# Mutations at the interface of an antibody Fv and a MerR-type domain

The target was an HTH merR-type domain-containing protein from Psychrobacter.

Target sequence: MNIKELTETVGLSRDTIRFYEREGLISSPSRKSNGYRDYDNRIVEQLNMIIMAKELGFTLKEIRELTELLYSNNLTQSQMGEKLLEKTSKLKLRF

Starting Fv, with heavy (HC) and light (LC) chains each numbered sequentially: VH: EVQLLESGGGLVQPGGSLRLSCAASGFTFSLFSMSWVRQAPGKGLEWVSTISNPFGLKYDAESVKGRFTISRDNSKNTLYLQMNSLRAEDTAVYYCAKGIVRMSGGRIRRYMDPWGQGTLVTVSS VL: QSALTQPRSVSGSPGQSVTISCTGTRSDVEEDASISWYQQHPGKAPKVIIYDNSERASGVPDRFSGSKSGNTASLTISGLQAEDEADYYCSAGGLFGSLFGGGTKVTVL

In silico complex, binder last:
């Protein structure tokens, strides 16, 4: 998908997505034959994880540490879910 | 065109079980959080349960916790609600809804768009 | 009890304006909560009309407007039309669930 479709899918601005890419929190997109960035579902899932962690009160530093573990296969999807739930056990439900 | 179609509603006795389905089309199902919301006849909307992405974390209303289980099958683009130990107060139209996220002012905002047409569950002797 | 308090009903004549309030009285509803408004016609599914307090959903006429001041959100329908007769619900959405107001029936006289 292109950047416009990505912003609509995840609800983030282009500047926010570019910031997360520069910070290494998401994978760099591949390029189409016309040179434009091509964002795949993996990048969408990475962005959705960052959004969820931010809502749970994780700092950018904590998000970076967790993403490094997850992407290096030192943390499974199930273990990541457990860490997110651990954080929520100390939070009051807020709206 | 995003479409959500609930099914599996019907008449069931108290203490019985029922499984609802929501068929999704027109979007990449696995990328979005999904919710069930119910409405008792002549009453207001009540949130029931949500399954989030990407890790499939589940959140239930206290009124259904331990009795209802939300789940999804991304290969079938289908959301489920397993309802056990049904009570008369569970009688409602059950809607599935697609979760929408927006970041505004550094804050995450959530709402539901679109909703399905609903399926009626009647719990009666 | 509902965490979001709405009036049971409001009414207006065609062409007039009506306003529906939505007040967060419980401590778990934050002053900076993002309020959405859902319209529901009889026998139909709810449809979002306003999100993030004041943003209109796609295809919603500009006679629908939302605002929020402190813990009270408002939906205003100006230029009231017969098709605006419906139930309206405010909602506060979060990662861990959603709250709904009790709903307001709008009657067009």
């Amino acid at each position: 998908m292109n950047i416009k479709e990505l912003t609509e899918t995840v609800g983030l601005s282009r500047d926010t997505i570019r910031f997360y890419e520069r910070e290494g929190l998401i994978s760099s997109p591949s390029r189409k034959s016309n040179g434009y960035r091509d964002y795949d579902n993996r990048i969408v899932e990475q962005l959705n994880m960052i959004i969820m962690a931010k809502e749970l009160g994780f700092t950018l530093k904590e998000i970076r540490e967790l993403t490094e573990l997850l992407y290096s296969n030192n943390l499974t999807q199930s273990q990541m879910g457990e860490k997110l739930l651990e954080k929520t056990s100390k939070l009051k439900l807020r709206f | 065109e995003v479409q959500l179609l609930e099914s599996g509603g019907g008449l069931v006795q108290p203490g019985g079980s029922l499984r609802l389905s929501c068929a999704a089309s027109g979007f990449t199902f696995s990328l979005f959080s999904m919710s069930w919301v119910r409405q008792a006849p002549g009453k207001g909307l009540e949130w029931v349960s949500t399954i989030s992405n990407p890790f499939g974390l589940k959140y239930d209303a206290e009124s259904v916790k331990g009795r209802f289980t939300i789940s999804r099958d991304n290969s079938k683009n289908t959301l489920y609600l397993q309802m056990n130990s049904l009570r008369a107060e569970d009688t409602a139209v059950y809607y599935c809804a697609k979760g929408i996220v927006r970041m505004s002012g550094g804050r995450i905002r959530r709402y539901m768009d679109p909703w399905g047409q609903g399926t009626l569950v009647t719990v009666s002797s | 009890q509902s965490a979001l308090t709405q009036p049971r009903s409001v009414s207006g004549s065609p062409g007039q304006s009506v306003t529906i309030s939505c007040t967060g009285t419980r401590s778990d509803v934050e002053e900076d909560a993002s309020i959405s408004w859902y319209q529901q016609h009889p026998g139909k599914a709810p449809k979002v009309i306003i999100y993030d307090n004041s943003e209109r959903a796609s295809g919603v006429p500009d006679r629908f407007s939302g605002s929020k001041s402190g813990n009270t959100a408002s939906l205003t329908i100006s230029g009231l039309q017969a098709e605006d007769e419906a139930d309206y619900y405010c909602s506060a959405g979060g990662l861990f669930g959603s709250l709904f107001g009790g709903g307001t029936k709008v009657t067009v006289l």

All structures were computed, and every binding effect is a prediction drawn from them rather than a measurement.

## Contacts in the heavy and light chains

Once HC L31->Y, LC L95->V and LC G97->I were in the sequence, predicted affinity was higher than at the start. HC Y31 kept the leucine's packing on target N41 and V44 and its backbone hydrogen bond to N48, while the larger, polar side chain reached target M1 and T9 and hydrogen-bonded to N41. LC V95 still lay against target E55 and L56, and LC I97 added packing on target L93. The new contacts apparently outweighed the loss of backbone hydrogen bonds from LC S27 and D28 to target R94 and F95, though no mutation was isolated. This variant became the best design so far.

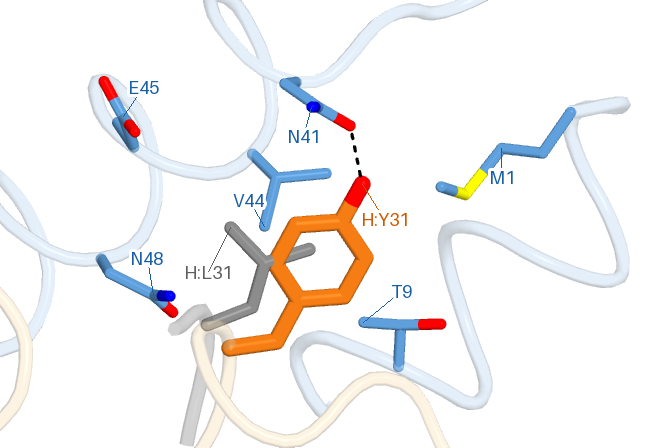
HC L31->Y near target M1, T9, N41, V44 and N48, with the old side chain gray, the new one orange and target residues blue. These views use one predicted model apiece and draw its polar contacts as dashes; only those that persist from model to model count as bonds in the text.

The modelled effect of HC R110->Y on target engagement was a large reduction. The arginine had packed against target E55 and formed a salt bridge with it, whereas the uncharged tyrosine found no stable contact. Losing the charge pair probably cost more than new packing by LC A92 and I97 returned, and HC R110 was kept.

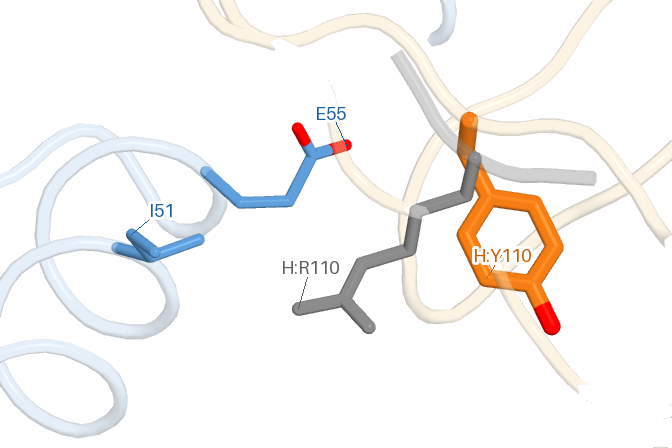
HC R110->Y beside target I51 and E55.

HC F55->L was predicted to favor binding. The leucine still contacted target M49, Q77 and M80 but no longer reached L84. Lost contact does not explain a gain, although a smaller, branched side chain may have fitted between the methionines more easily than a rigid ring. The mutation was carried forward.

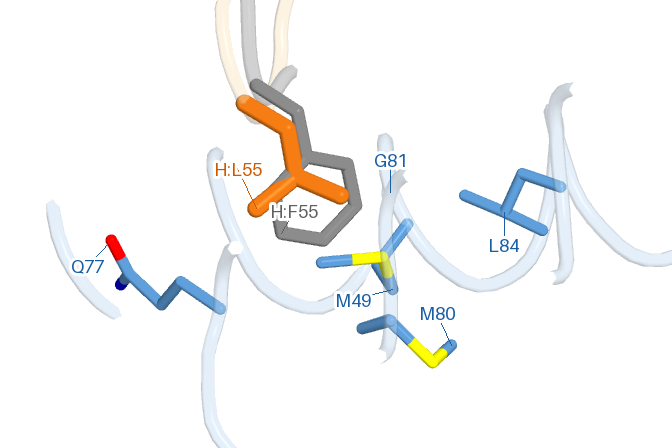
HC F55->L among target M49, Q77, M80, G81 and L84.

With HC M103->D installed, the Fv was predicted to be a far inferior binder. The methionine had rested on target L12 and K54, with a backbone-to-backbone hydrogen bond to G11, but the variant could not be placed reliably on the target. A short, charged side chain probably could not replace that nonpolar packing, even with a lysine nearby, so HC M103 stayed.

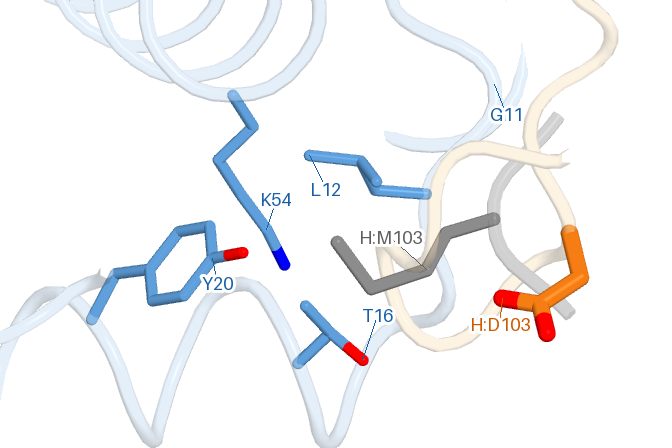
HC M103->D near target G11, L12, T16 and K54.

The variant bearing LC G94->S performed like the best design so far in the prediction. Serine, like glycine, only grazed target E55. New packing of HC Y59 on target L85 and of LC F96 on target L56 brought no evident benefit, and the mutation was not adopted.

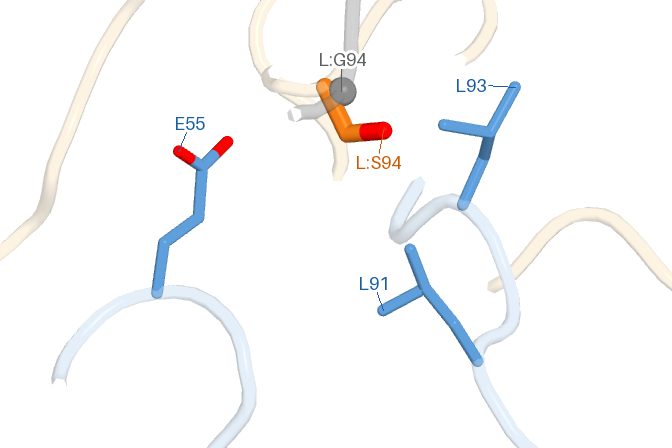
LC G94->S near target E55, L91 and L93.

## CDR-H2 and accompanying positions

In silico, HC P54->Q with LC F96->E lowered affinity sharply. HC P54 had sat against target N48 and M49, and LC F96 against target L85 and T88, but the variant had no dependable bound structure. Freeing the proline-constrained loop or putting a charge against nonpolar surface could each have been responsible. Neither mutation was kept.

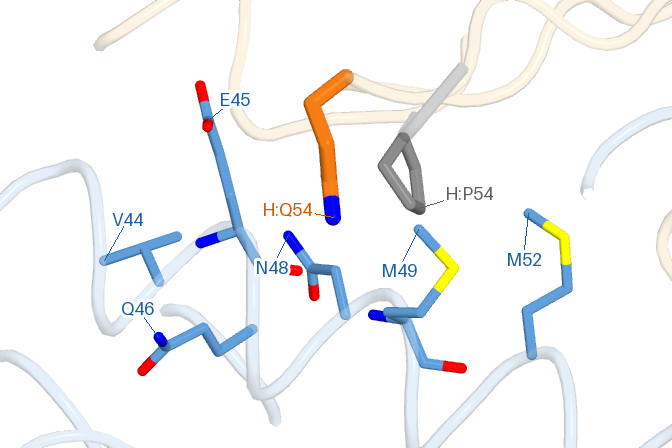
HC P54->Q, overlaid on the earlier design's pose, near target E45, N48 and M49.

Once HC S30->G, N53->D and L55->A were introduced, predicted affinity was much lower, and the binding mode became uncertain. HC S30 had made no lasting contact, and HC N53 only brushed target N48 and M52. Alanine was probably too short to cover target M49, Q77 and M80 as leucine had, although the added charge or backbone flexibility may also have mattered. The variant was discarded.

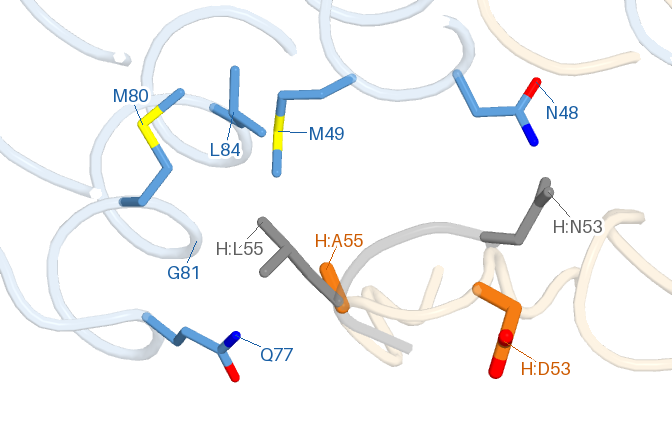
HC L55->A and N53->D, overlaid on the earlier design's pose, near target N48, M49, Q77 and M80.

For HC L57->F with HC R102->Y, computed engagement fell far below that of the best design so far, with no credible pose. HC L57 had packed on target G81, L84 and L85, while HC R102 lay at the edge of target G11. A ring may have been too bulky against the helix at target G81, but the two mutations were not separated, and both were dropped.

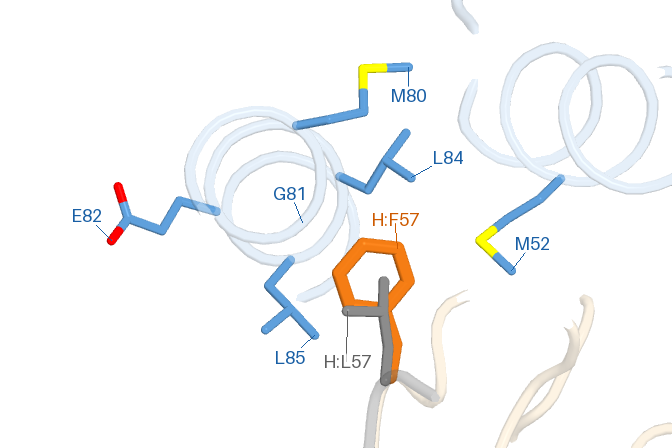
HC L57->F, overlaid on the earlier design's pose, near target G81, L84 and L85.

Together, HC L55->F, LC E30->D and LC F96->L were predicted to disfavor binding. The restored HC phenylalanine added contacts with target G81 and L84, and LC D30 touched target R94 and F95 as lightly as the glutamate had. LC L96 lost the ring's packing on target L85 and T88. That loss may have contributed, alongside the reversal of the earlier gain at HC 55. None was retained.

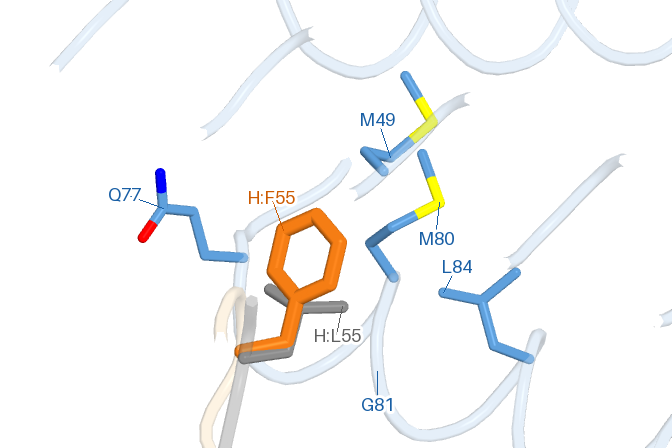
HC L55->F against target M49, Q77, M80, G81 and L84.

## CDR-H3, CDR-L1 and accompanying positions

With HC R102->V, HC I108->T and LC E30->Q installed, the modelled binder was markedly inferior and lacked a well-defined pose. HC R102 and LC E30 had made only marginal contacts, whereas HC I108 had packed on target I51 and E55. A smaller, more polar threonine plausibly weakened that patch, though the removal of two charges could not be excluded as a cause. The variant was set aside.

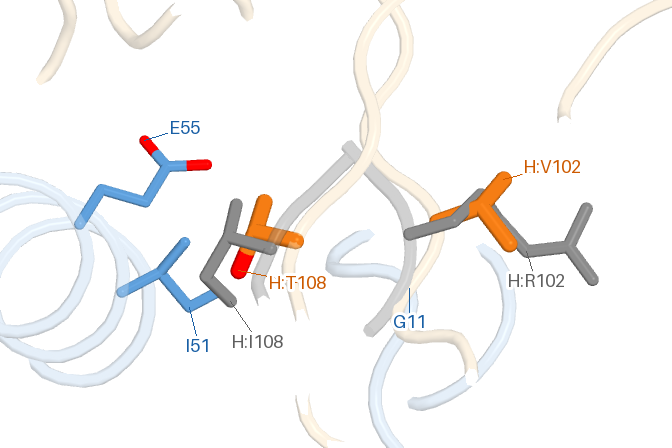
HC I108->T and R102->V near target G11, I51 and E55.

The variant bearing HC L57->N and HC R110->P greatly underperformed the best design so far in the prediction and could not be positioned with confidence. Asparagine put a polar group where leucine had met target G81, L84 and L85. Proline removed the charge that paired with target E55, as tyrosine had, and may also have distorted the loop. Both mutations were rejected.

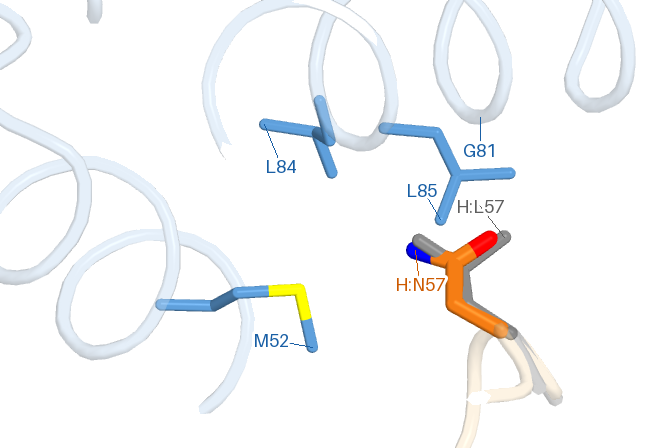
HC L57->N, overlaid on the earlier design's pose, near target G81, L84 and L85.

In silico, HC R102->Y, LC D28->N and LC G94->R reduced affinity substantially, leaving no reliable complex. LC D28 had lain against target L93, R94 and F95, while the other two residues were peripheral. Removing an acid and adding a base in the LC may have been unfavorable near target K90, K92 and R94, but the HC mutation confounded that reading. None was carried forward.

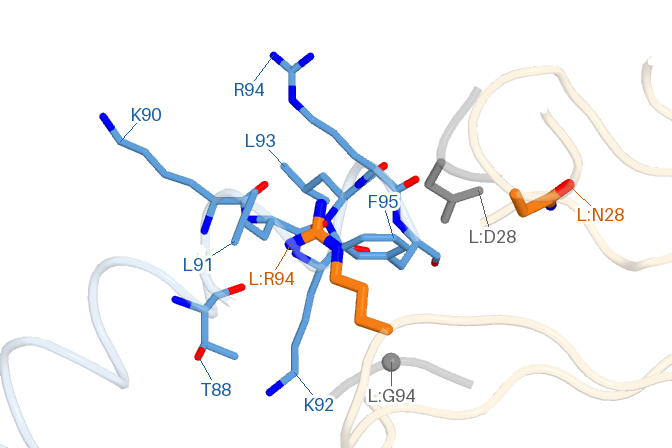
LC D28->N and G94->R, overlaid on the earlier design's pose, near target K90, K92, L93, R94 and F95.

Once HC Y31->L, HC R110->Y and LC V95->L were combined, predicted affinity was far lower and the pose was unresolved. The variant gave up the tyrosine that reached target M1 and T9, the arginine paired with target E55, and the valine that packed on target E55 and L56. Because HC R110->Y had been very damaging alone, the result said little about the two reversions. The best design so far was unchanged.

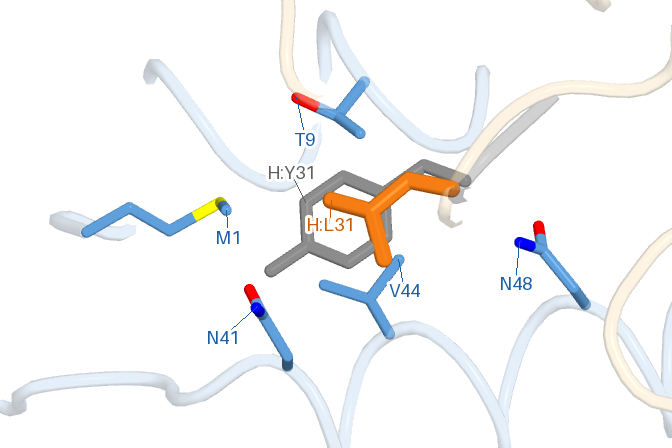
HC Y31->L near target M1, T9, N41, V44 and N48.

## HC 55 and nearby loops

The computed effect of HC L55->F, LC E30->D and LC V95->I was reduced engagement. HC F55 again reached target G81 and L84, while LC D30 lost a faint contact with target R94. LC I95 added packing on target M52 but lacked the backbone hydrogen bond that V95 had made to target E55. Broader packing thus did not improve the prediction, and the variant was dropped.

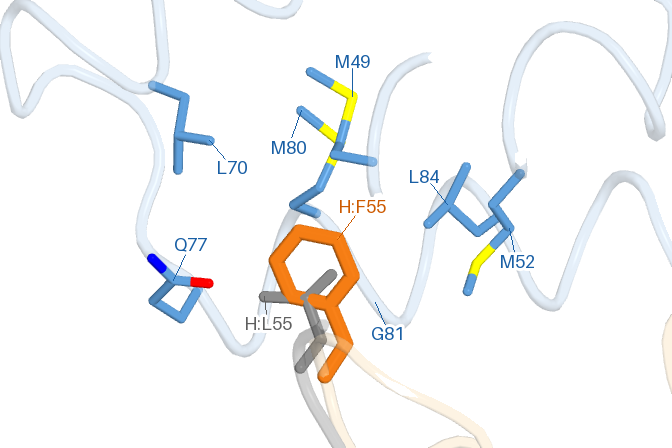
HC L55->F among target M49, M52, Q77, M80, G81 and L84.

The combination of HC L55->F, K58->I and G105->D was predicted to disfavor binding. HC F55 made the same extra contacts, HC I58 lost the lysine's slight touch on target L85, and HC 105 had no steady contact before or after. HC L57 also lost its packing on target L85. Every variant restoring the phenylalanine had fared worse, consistent with a preference for leucine, which was kept.

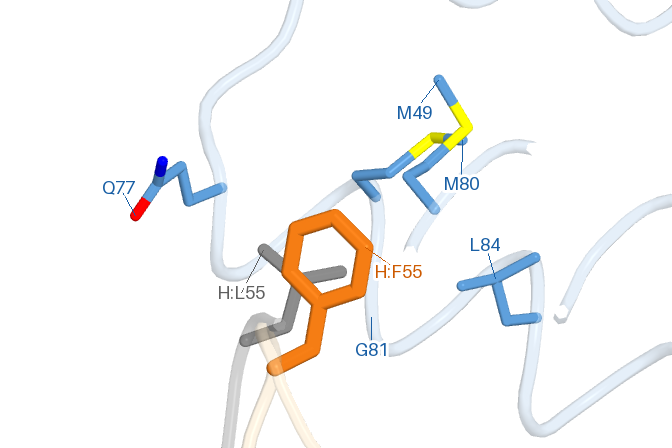
HC L55->F near target M49, Q77, M80, G81 and L84.

## The target's C-terminal tail and the I51 patch

With LC G93->M and LC G94->N installed, the Fv was predicted to be a superior binder. The glycines had offered almost no contact. LC N94 now hydrogen-bonded to the backbone of target R94 and packed on target F95, which LC M93 also brushed. LC A92 gained packing on target F95, and LC F96 on target L56. A better hold on the tail probably explained the gain, although neither mutation was tested alone. Both were carried forward.

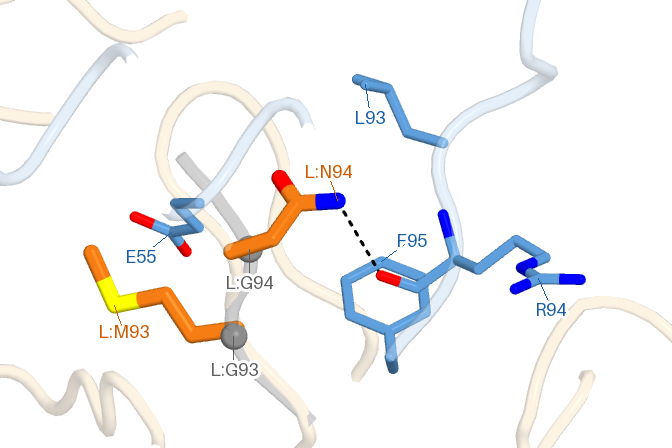
LC G94->N and G93->M near target E55, L93, R94 and F95.

The variant bearing HC V101->L and LC D28->S was predicted to underperform the best design so far by a wide margin. HC L101 packed on target I51 as valine had, and HC M103 and I108 gained contacts with target I51 and K54, respectively. LC S28 lost the backbone-to-backbone hydrogen bond to target F95 and only skimmed target L93. That bond had also been lost in the improved first variant, so the contacts did not fully explain the drop. Neither mutation was kept.

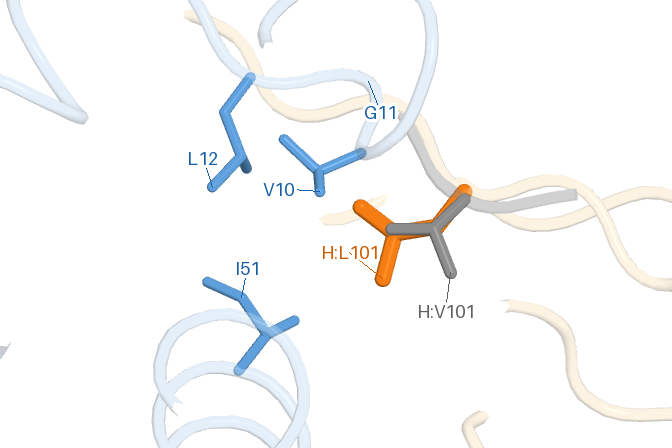
HC V101->L near target V10, G11, L12 and I51.

## The resulting interface

The best design overall carried HC L31->Y and F55->L with LC G93->M, G94->N, L95->V and G97->I. It was predicted to bind far better than the starting Fv, with a confidently modelled interface.

Final sequence: VH: EVQLLESGGGLVQPGGSLRLSCAASGFTFSYFSMSWVRQAPGKGLEWVSTISNPLGLKYDAESVKGRFTISRDNSKNTLYLQMNSLRAEDTAVYYCAKGIVRMSGGRIRRYMDPWGQGTLVTVSS VL: QSALTQPRSVSGSPGQSVTISCTGTRSDVEEDASISWYQQHPGKAPKVIIYDNSERASGVPDRFSGSKSGNTASLTISGLQAEDEADYYCSAMNVFISLFGGGTKVTVL

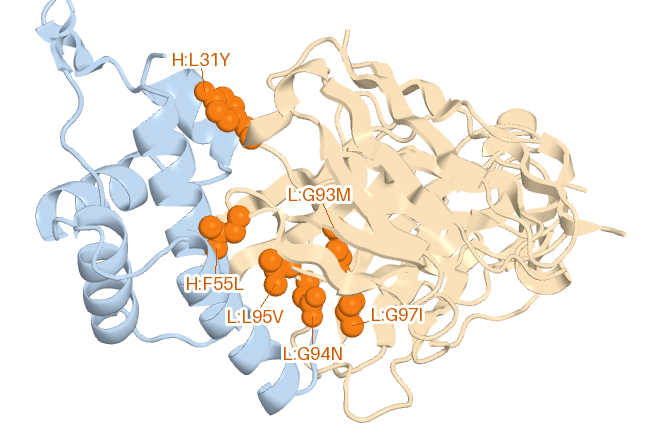
The whole final complex, with the target pale blue, the binder pale orange and side chains that differ from the start as orange spheres.

The clearest preferences in the predictions came from single mutations. They favored arginine at HC 110 opposite target E55, methionine over an acid at HC 103 against target L12 and K54, and leucine over phenylalanine at HC 55 against target M49 and M80.

Grouped mutations gave less certain support to tyrosine at HC 31 near target N41, proline at HC 54, and aliphatic residues at HC 57, 101 and 108 against target L84, L85 and I51. In the LC, the predictions favored V95 and aromatic F96 near target L56. They also favored surrounding the target's L93–F95 tail with nonpolar M93 and I97, hydrogen-bonding N94, and acidic D28 and E30, the last of which paired with target R94 in the final model.

The predictions argued against removing the salt bridge to target E55, placing charged or polar groups on nonpolar patches, and enlarging a side chain merely to add contact.